Q: Which surface of the target does the binder cover?

A: The binder, an antibody Fv, covers a helical stretch, neighbouring strands and a connecting loop on a DUF4286 family protein from Saprolegniaceae. All structures and outcomes here come from computed predictions, not measurements.

Q: Here is the target: MAVVYEVVVTCEPAVADRLAEYMTERHLPQILATGCFAFIEFEQSTLHSYRTRYLADSQLDLDRYFAEHTATLRDDFAKHFPSGITSVERVNWNVLRTYRREVESASST

And the starting design: VH: QVQLVQSGAEVKKPGASVKVSCKAFGYNFEHYFEHWVRQAPGQGLEWVGWIFPGADITRYAQKFQGRVTMTRDTSISTAYMELSRLRSDDTAVYYCARGDDGDYLGNFDYWGQGTMVTVSS VL: DIQMTQSPSSVSASVGDRVTIACQASQSTINDMNWYQQRPGKAPQLLIYKISTLLSGVPSRFSGSGSGTDFTLTINSLQPEDFATYYCQQSFSQHLTFGGGTKLEIK

Predicted structure:
Amino acid sequence: MAVVYEVVVTCEPAVADRLAEYMTERHLPQILATGCFAFIEFEQSTLHSYRTRYLADSQLDLDRYFAEHTATLRDDFAKHFPSGITSVERVNWNVLRTYRREVESASST
Amino acid sequence: QVQLVQSGAEVKKPGASVKVSCKAFGYNFEHYFEHWVRQAPGQGLEWVGWIFPGADITRYAQKFQGRVTMTRDTSISTAYMELSRLRSDDTAVYYCARGDDGDYLGNFDYWGQGTMVTVSS
Amino acid sequence: DIQMTQSPSSVSASVGDRVTIACQASQSTINDMNWYQQRPGKAPQLLIYKISTLLSGVPSRFSGSGSGTDFTLTINSLQPEDFATYYCQQSFSQHLTFGGGTKLEIK
Repeated sequence: MAVVYEVVVTCEPAVADRLAEYMTERHLPQILATGCFAFIEFEQSTLHSYRTRYLADSQLDLDRYFAEHTATLRDDFAKHFPSGITSVERVNWNVLRTYRREVESASST
Repeated sequence: QVQLVQSGAEVKKPGASVKVSCKAFGYNFEHYFEHWVRQAPGQGLEWVGWIFPGADITRYAQKFQGRVTMTRDTSISTAYMELSRLRSDDTAVYYCARGDDGDYLGNFDYWGQGTMVTVSS
Repeated sequence: DIQMTQSPSSVSASVGDRVTIACQASQSTINDMNWYQQRPGKAPQLLIYKISTLLSGVPSRFSGSGSGTDFTLTINSLQPEDFATYYCQQSFSQHLTFGGGTKLEIK
């Protein structure tokens, strides 16, 4: 059963641009490189709130990410943001079903 | 019901080793971090380390690196902590505690009853 | 390691009083801050996690507040069963640390 690990980070305005740059240029590429996740989506809800959704193919993949990688990646985050982050909230989701629209092929007449 | 049950009190001489067990009940042992925390008499709490039983991965506080080994037996849902080359200042109650499933390096919601380890000549 | 400094180290108070215990971290722990109660001769018990979220079954007279490096536990109407030692604990870094504890004595 696929699972989504969801992390919502809220920050002070002064660090928002630097946080987004760190996430896109360093943190999320490092997390993807662990091989634990099929994809990662990074989203902004408000000026100072960012959501990351990590899709793991199984709970085992997520459990191994937590055991093998999270401690090091949190230490890296803490070094880059010793202040300015006001909240980090984390939720795990079981994927019950996925619906996607088919992409139509171009046709010639 | 979630419960952690530890082995009984131990009396050891300096230079010996001690191995404390922690048996888990009422939850999926392989999916939760098991932490060890000690408390010397009249003193505060000190984190020793954790084990993740599902993948047999460990982390130890720097102070204990080289003297502590954490293991588990998943067939009986039991975690172990072994501390070697004991000194008198290792005299403490040793607790096991479960980490949170949503943020597994986080808060300790269930604790064992503690195991008194006394090191005296 | 993140150092956690708790104050006061002890406090005496009467039933019905409001008691405040402070905890200061040497660097930001964001919201990965927890509070434990330890009664004499017992294992610690989680009271509050994520700064201000009460564990199920914890009386509403307990509350937590703070952010970043400065955190507070408040007991709003002290009861006789609240005689215990209280610890803060950060779980942000891989090397978890506790405050030194605050012993609460009921007059």

How are residues named?

A: H: and L: mark the binder's heavy and light chains, and target residues have no prefix. Numbering is sequential along each chain. Each round starts from the working design, the best so far.

Q: Round 1 is L:I30V+L:Q94S. L:I30, in CDR-L1, rests on I85, S87 and V88, and L:Q94, in CDR-L3, on A71. Would you expect this to destabilise the complex?

A: No, it is predicted to be stabilised, and this becomes the working design. Both smaller residues keep those contacts, and serine adds a hydrogen bond to D75. That may help, though neither mutation is tested alone.

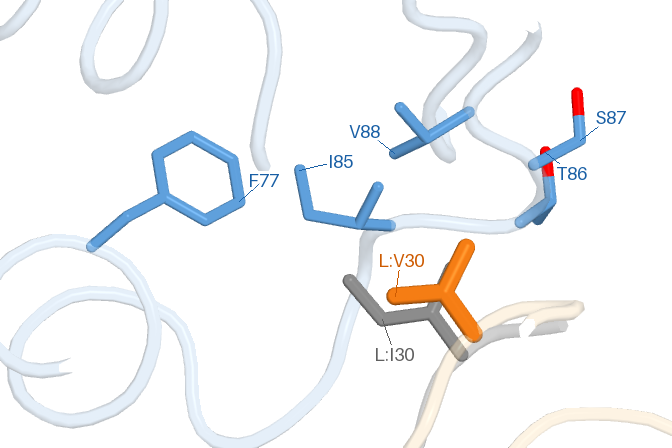
L:I30V beside I85, S87 and V88, with the old side chain gray, the new one orange and target residues blue. Dashes in these pictures mark polar contacts in a single prediction; a bond that most other predictions lack is treated as absent in the text.

Q: Round 2 is H:F33I+H:F52R. H:F33, in CDR-H1, lies against F66 and A67, and H:F52, in CDR-H2, against D63 and A67. Gain, loss or neutral?

A: A predicted loss. Isoleucine makes no steady contact, while arginine meets F66 and A67 and hydrogen-bonds to the F66 backbone. Other contacts shift, with H:I57 leaving A67 and E68. Aromatic rings probably cover this helix better.

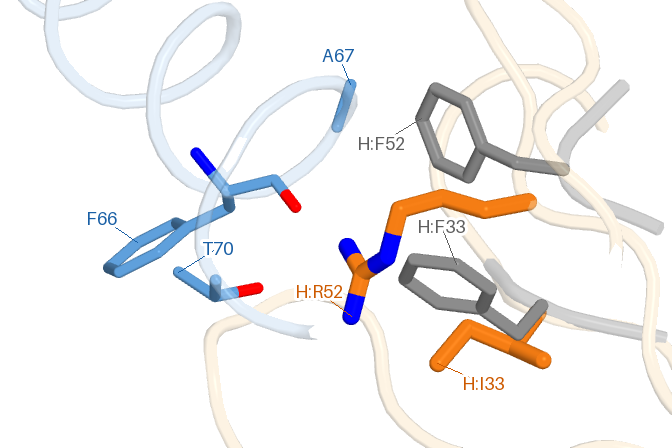
H:F33I+H:F52R near F66, A67 and T70, with the old binder laid onto the new pose.

Q: Round 3 is H:L105Y+L:S94N. H:L105, in CDR-H3, leans on R74, while L:S94 touches A71 and bonds to D75. Should the binder improve?

A: No, expect a steep decline. The binder cannot be placed reliably, so contacts offer no explanation. Both replacements are larger, which makes crowding one possibility.

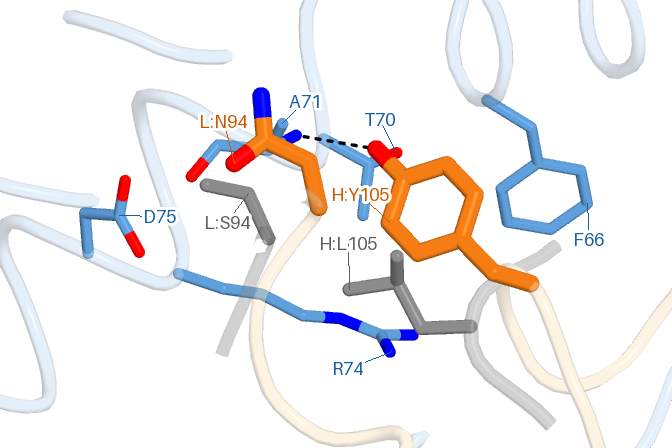
H:L105Y+L:S94N with A71, R74 and D75.

Q: Round 4 is H:W50V+L:S94D. H:W50, in CDR-H2, contacts A67, and L:S94 still meets A71 and D75. How does binding change?

A: It is predicted to erode. Valine has no steady contact, and aspartate stays on A71 but hydrogen-bonds to T70 instead. Removing the large ring or putting an acid near D75 could each be costly.

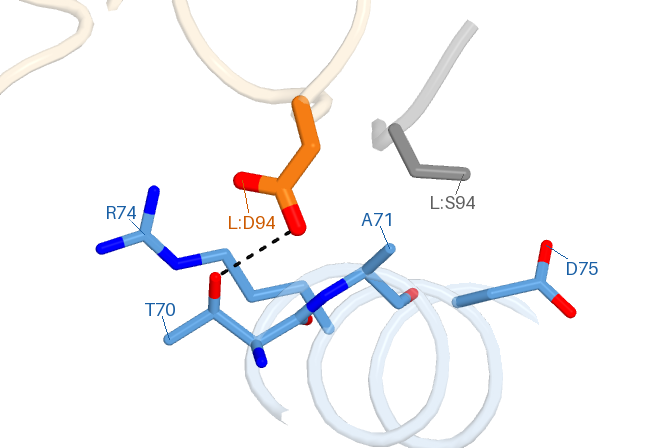
L:S94D among T70, A71, R74 and D75.

Q: Round 5 is H:A55L, at a CDR-H2 alanine that just grazes R64. True or false: binding changes very little?

A: False; predicted binding improves, and the mutation is kept. Leucine settles against R64, and H:R59 gains contact with A71. The longer side chain probably fills spare room along the arginine's hydrocarbon stem, a nonpolar surface despite the charged tip.

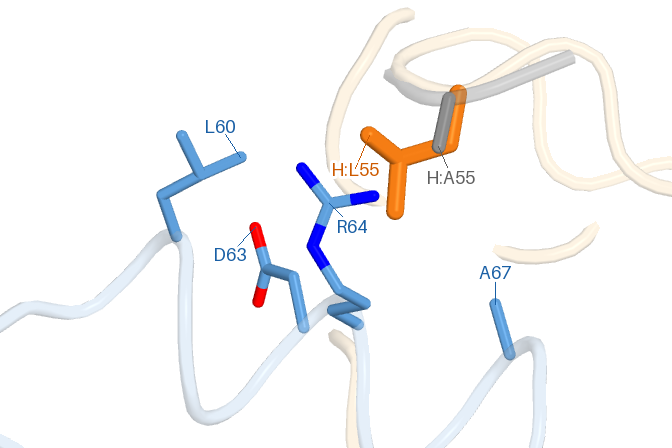
H:A55L beside L60, D63, R64 and A67.

Q: Round 6 is L:K50D. This CDR-L2 lysine hydrogen-bonds to the V88 backbone but sits near the similarly charged R90. Would the swap destabilise the complex?

A: Yes, according to the prediction. Aspartate loses the backbone bond and lies near the negative E89, which also loses its bond to L:N31. Reversing the charge seems to trade one repulsion for another while removing a hydrogen-bond donor.

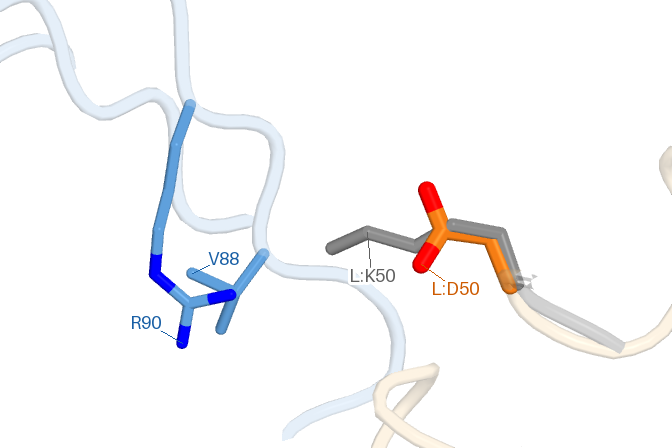
L:K50D with V88 and R90.

Q: Round 7 is L:S93L, at a CDR-L3 serine that brushes D75. How would you label it?

A: Neutral for predicted binding, so it is not kept. Leucine rests on D75 and A78, but the added contact brings no evident benefit.

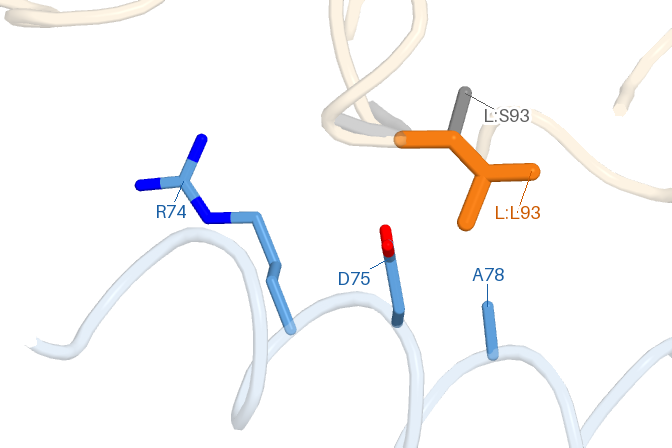
L:S93L near R74, D75 and A78.

Q: Round 8 is H:W50Y+L:D32N. H:W50 now only skims A67, while L:D32, in CDR-L1, forms a salt bridge with R90. Should we expect improvement?

A: No, a large decline is predicted. Tyrosine makes faint contact with A67 and A71, as asparagine does with R90. The lost salt bridge is the likeliest cause, since asparagine has aspartate's size without its charge, but H:W50Y may contribute.

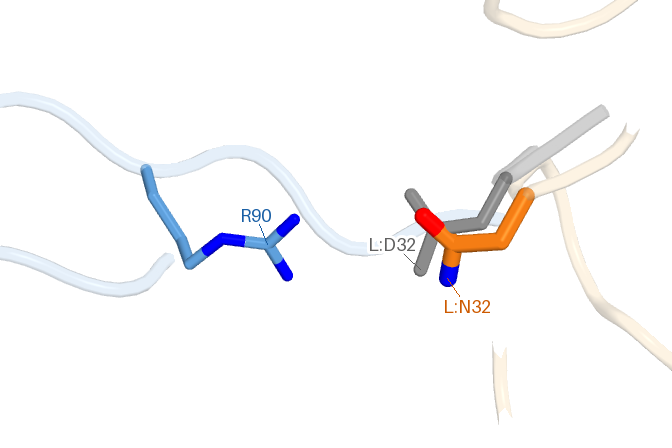
L:D32N beside R90.

Q: Round 9 is L:S94V. The serine touches A71 and now bonds to D75 through both backbone and side chain. What happens to binding?

A: Predicted binding falls sharply. Valine keeps A71 but loses the bonds to D75, and L:Q27 loses its bond to the A78 backbone. A branched, nonpolar side chain probably seats this loop less well than a small, polar one.

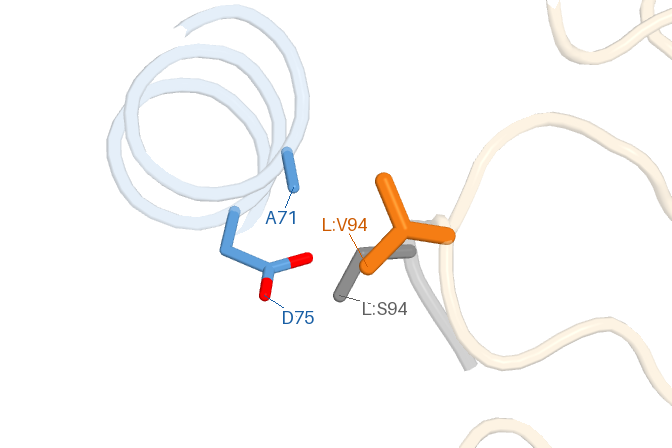
L:S94V with A71 and D75.

Q: Round 10 is H:D101F+H:D103Y, in CDR-H3. H:D101 grazes N92, while H:D103 hydrogen-bonds to Y5 and contacts F66. True or false: this makes little difference?

A: False; modelled binding deteriorates. Phenylalanine reaches D63 and F66, and tyrosine lies on R90 and V91, without the Y5 bond. The new packing may not repay the removal of negative charge near R74 and R90.

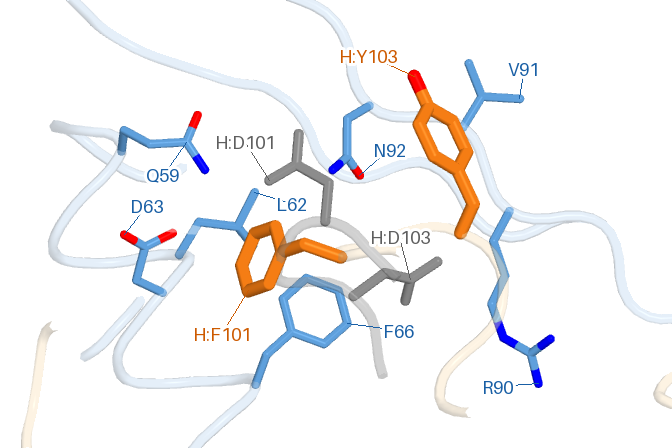
H:D101F+H:D103Y near D63, F66, R90 and V91, with the old binder laid onto the new pose.

Q: Round 11 is H:R59F, at a CDR-H2 arginine resting on A71. Would you expect a less stable complex?

A: Yes, that is the prediction. The binder adopts a different pose, with phenylalanine against E25, so the loss cannot be traced to one contact.

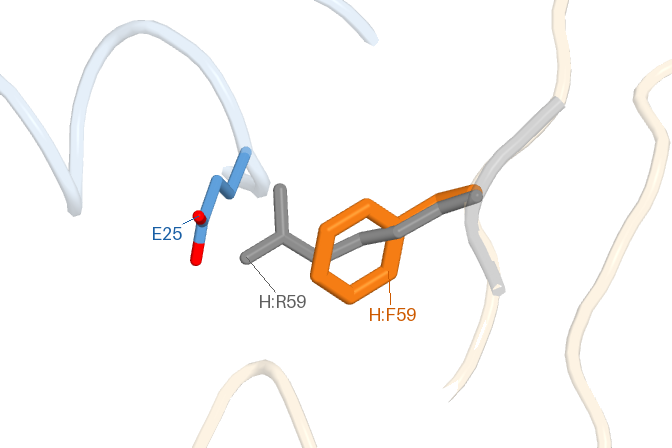
H:R59F and E25, with the old binder laid onto the new pose.

Q: Round 12 is L:S28R+L:S93L. L:S28, in CDR-L1, bonds backbone to backbone with P82, and L:S93 brushes D75. Is this a gain, a loss or neutral?

A: A large predicted loss, with no dependable pose to inspect. Since L:S93L alone is neutral, suspicion falls on the arginine, which may fit poorly beside the target's loop.

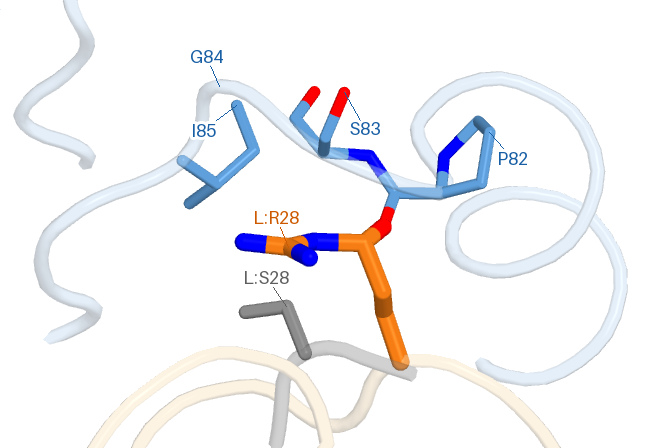
L:S28R with P82, S83, G84 and I85.

Q: Round 13 is H:Y104W+L:S94K. H:Y104, in CDR-H3, now lightly contacts R74, while L:S94 meets A71 and bonds to D75. Should the binder get better?

A: No, expect it to be much worse. Tryptophan covers F66, T70 and A71, and lysine keeps A71, but light-chain bonds to D75, A78 and P82 disappear. Either bulkier residue could be displacing the light chain.

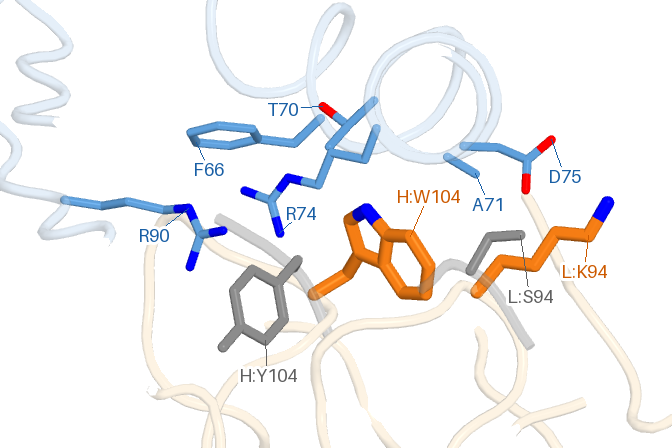
H:Y104W+L:S94K among F66, T70, A71, R74 and D75.

Q: Round 14 is H:D103P+H:Y104V. The aspartate bonds to Y5 and touches F66, and the tyrosine skims R74. Briefly, what is the effect?

A: Predicted binding stays about the same, and the working design stands. Proline contacts F66, R90 and N92, with a backbone bond to R74, while valine grazes R74 and R90. These contacts may offset what is lost, so neither original side chain looks indispensable.

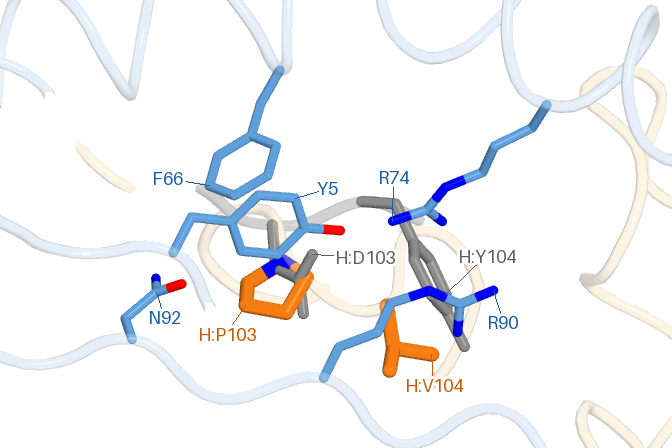
H:D103P+H:Y104V with Y5, F66, R74, R90 and N92.

Q: Round 15 is H:W50F+H:D103S. H:W50 brushes A67, and H:D103 again meets Y5 and F66. True or false: binding hardly changes?

A: False; it is predicted to weaken. Phenylalanine still brushes A67, while serine bonds to N92 and, through its backbone, to R74. The contacts don't explain the decline. Every pair replacing H:W50 fares worse, so the tryptophan may support the binder's own loops.

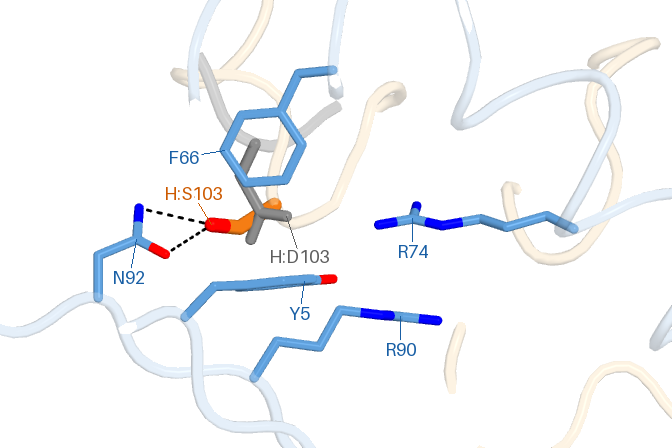
H:D103S among Y5, F66, R74, R90 and N92.

Q: Round 16 is H:G102P+L:S93L. H:G102, in CDR-H3, just reaches F66, as L:S93 does D75. Would this destabilise the complex?

A: No, it is predicted to be stabilised, and both mutations join the working design. Proline skims F66 and N92, and leucine lies against R74. L:F92 gains packing and a backbone bond to R74, although L:S94 loses its bonds to D75. As L:S93L alone is neutral, proline probably matters, perhaps by stiffening its loop or by cooperating with the leucine.

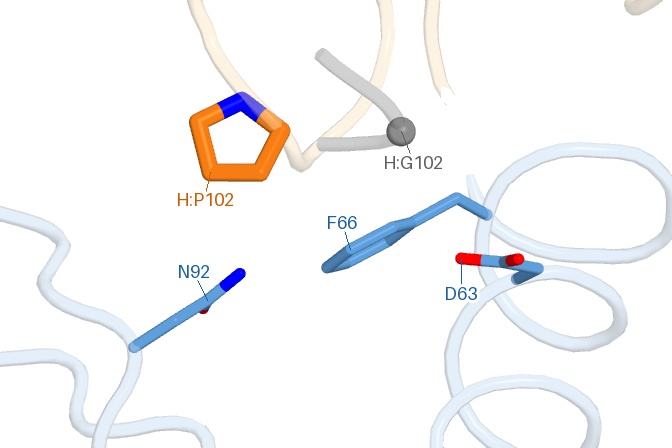
H:G102P near D63, F66 and N92.

Q: Round 17 is L:D32E+L:S91A. L:D32 pairs with R90, and L:S91, in CDR-L3, grazes R74. Which label applies?

A: A predicted loss. Glutamate keeps the salt bridge, and alanine still grazes R74. L:S94 regains D75, but L:F92 leaves R74 and L:V30 moves from V88 to S87. The longer acid may nudge the light chain, though the missing serine hydroxyl could also matter.

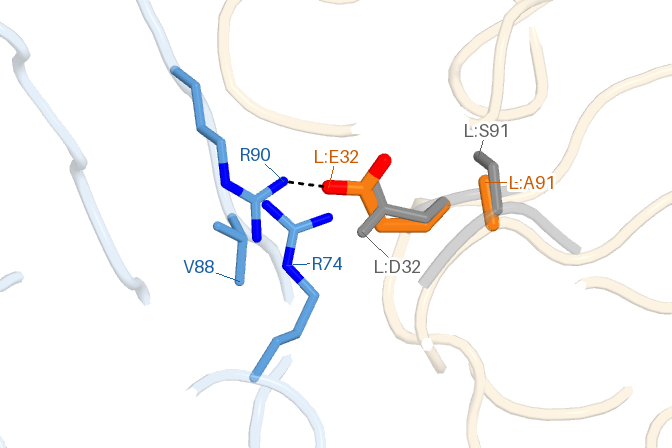
L:D32E+L:S91A with R74, V88 and R90.

Q: Round 18 is H:L105W+L:F92D. H:L105 lightly contacts R74, while L:F92, in CDR-L3, covers R74, F77 and A78 and makes that backbone bond. Should we expect a better binder?

A: No, expect a severe decline. No reliable pose emerges, so any reason is tentative: aspartate would suit the nonpolar F77 and A78 poorly, and tryptophan may be too bulky.

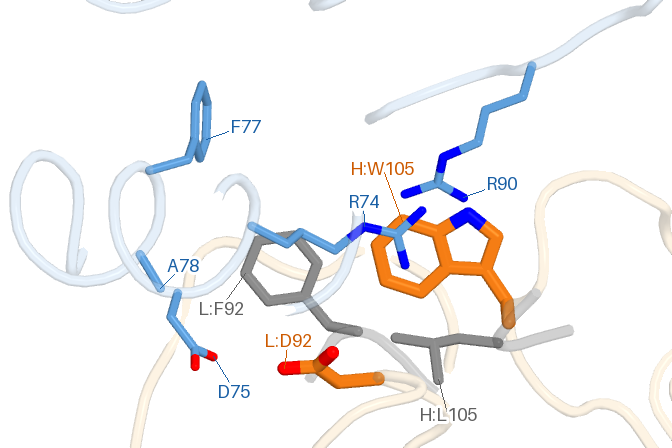
H:L105W+L:F92D near R74, F77 and A78, with the variant laid onto the earlier design's pose.

Q: Which design comes out best overall?

A: The one from round 16, carrying H:A55L+H:G102P+L:I30V+L:S93L+L:Q94S. It is predicted to bind far better than the start, with a confidently modelled interface.

Its sequence is: VH: QVQLVQSGAEVKKPGASVKVSCKAFGYNFEHYFEHWVRQAPGQGLEWVGWIFPGLDITRYAQKFQGRVTMTRDTSISTAYMELSRLRSDDTAVYYCARGDDPDYLGNFDYWGQGTMVTVSS VL: DIQMTQSPSSVSASVGDRVTIACQASQSTVNDMNWYQQRPGKAPQLLIYKISTLLSGVPSRFSGSGSGTDFTLTINSLQPEDFATYYCQQSFLSHLTFGGGTKLEIK

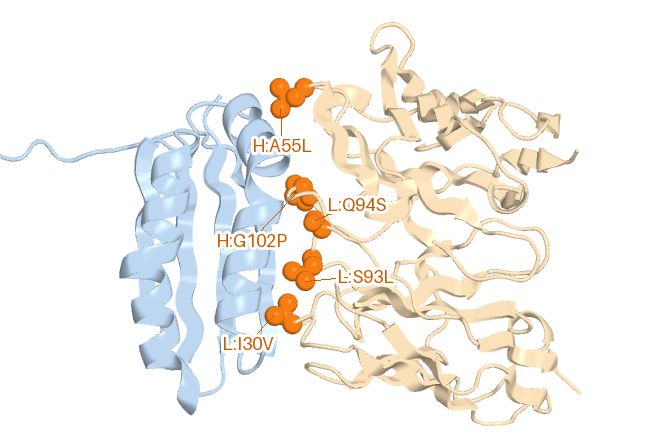
The final complex, with the target pale blue, the binder pale orange and side chains that differ from the start as orange spheres.

Q: What does this target want from a binder?

A: Along the helical stretch, the predictions favor nonpolar cover: aromatic H:F33 and H:F52 around F66 and A67, H:L55 against L60, D63 and R64, and L:F92 over R74, F77 and A78. They also favor H:P102 together with L:L93, and a small serine at L:94 beside A71, even without its D75 bond.

Along the strands, they favor compact L:V30 on I85 and V88, hydrogen-bond donors L:N31 and L:K50 at the V88 backbone, and the short acid L:D32 opposite R90. H:D103 ends up forming salt bridges with R74 and R90, though it appears replaceable in at least one earlier combination.

They argue against aspartate at L:50, valine at L:94 and phenylalanine at H:59. Less certainly, because the mutations come in pairs, they discourage replacing H:W50, neutralising or lengthening L:D32, making L:92 acidic, and adding bulk at H:105, L:28 or L:94.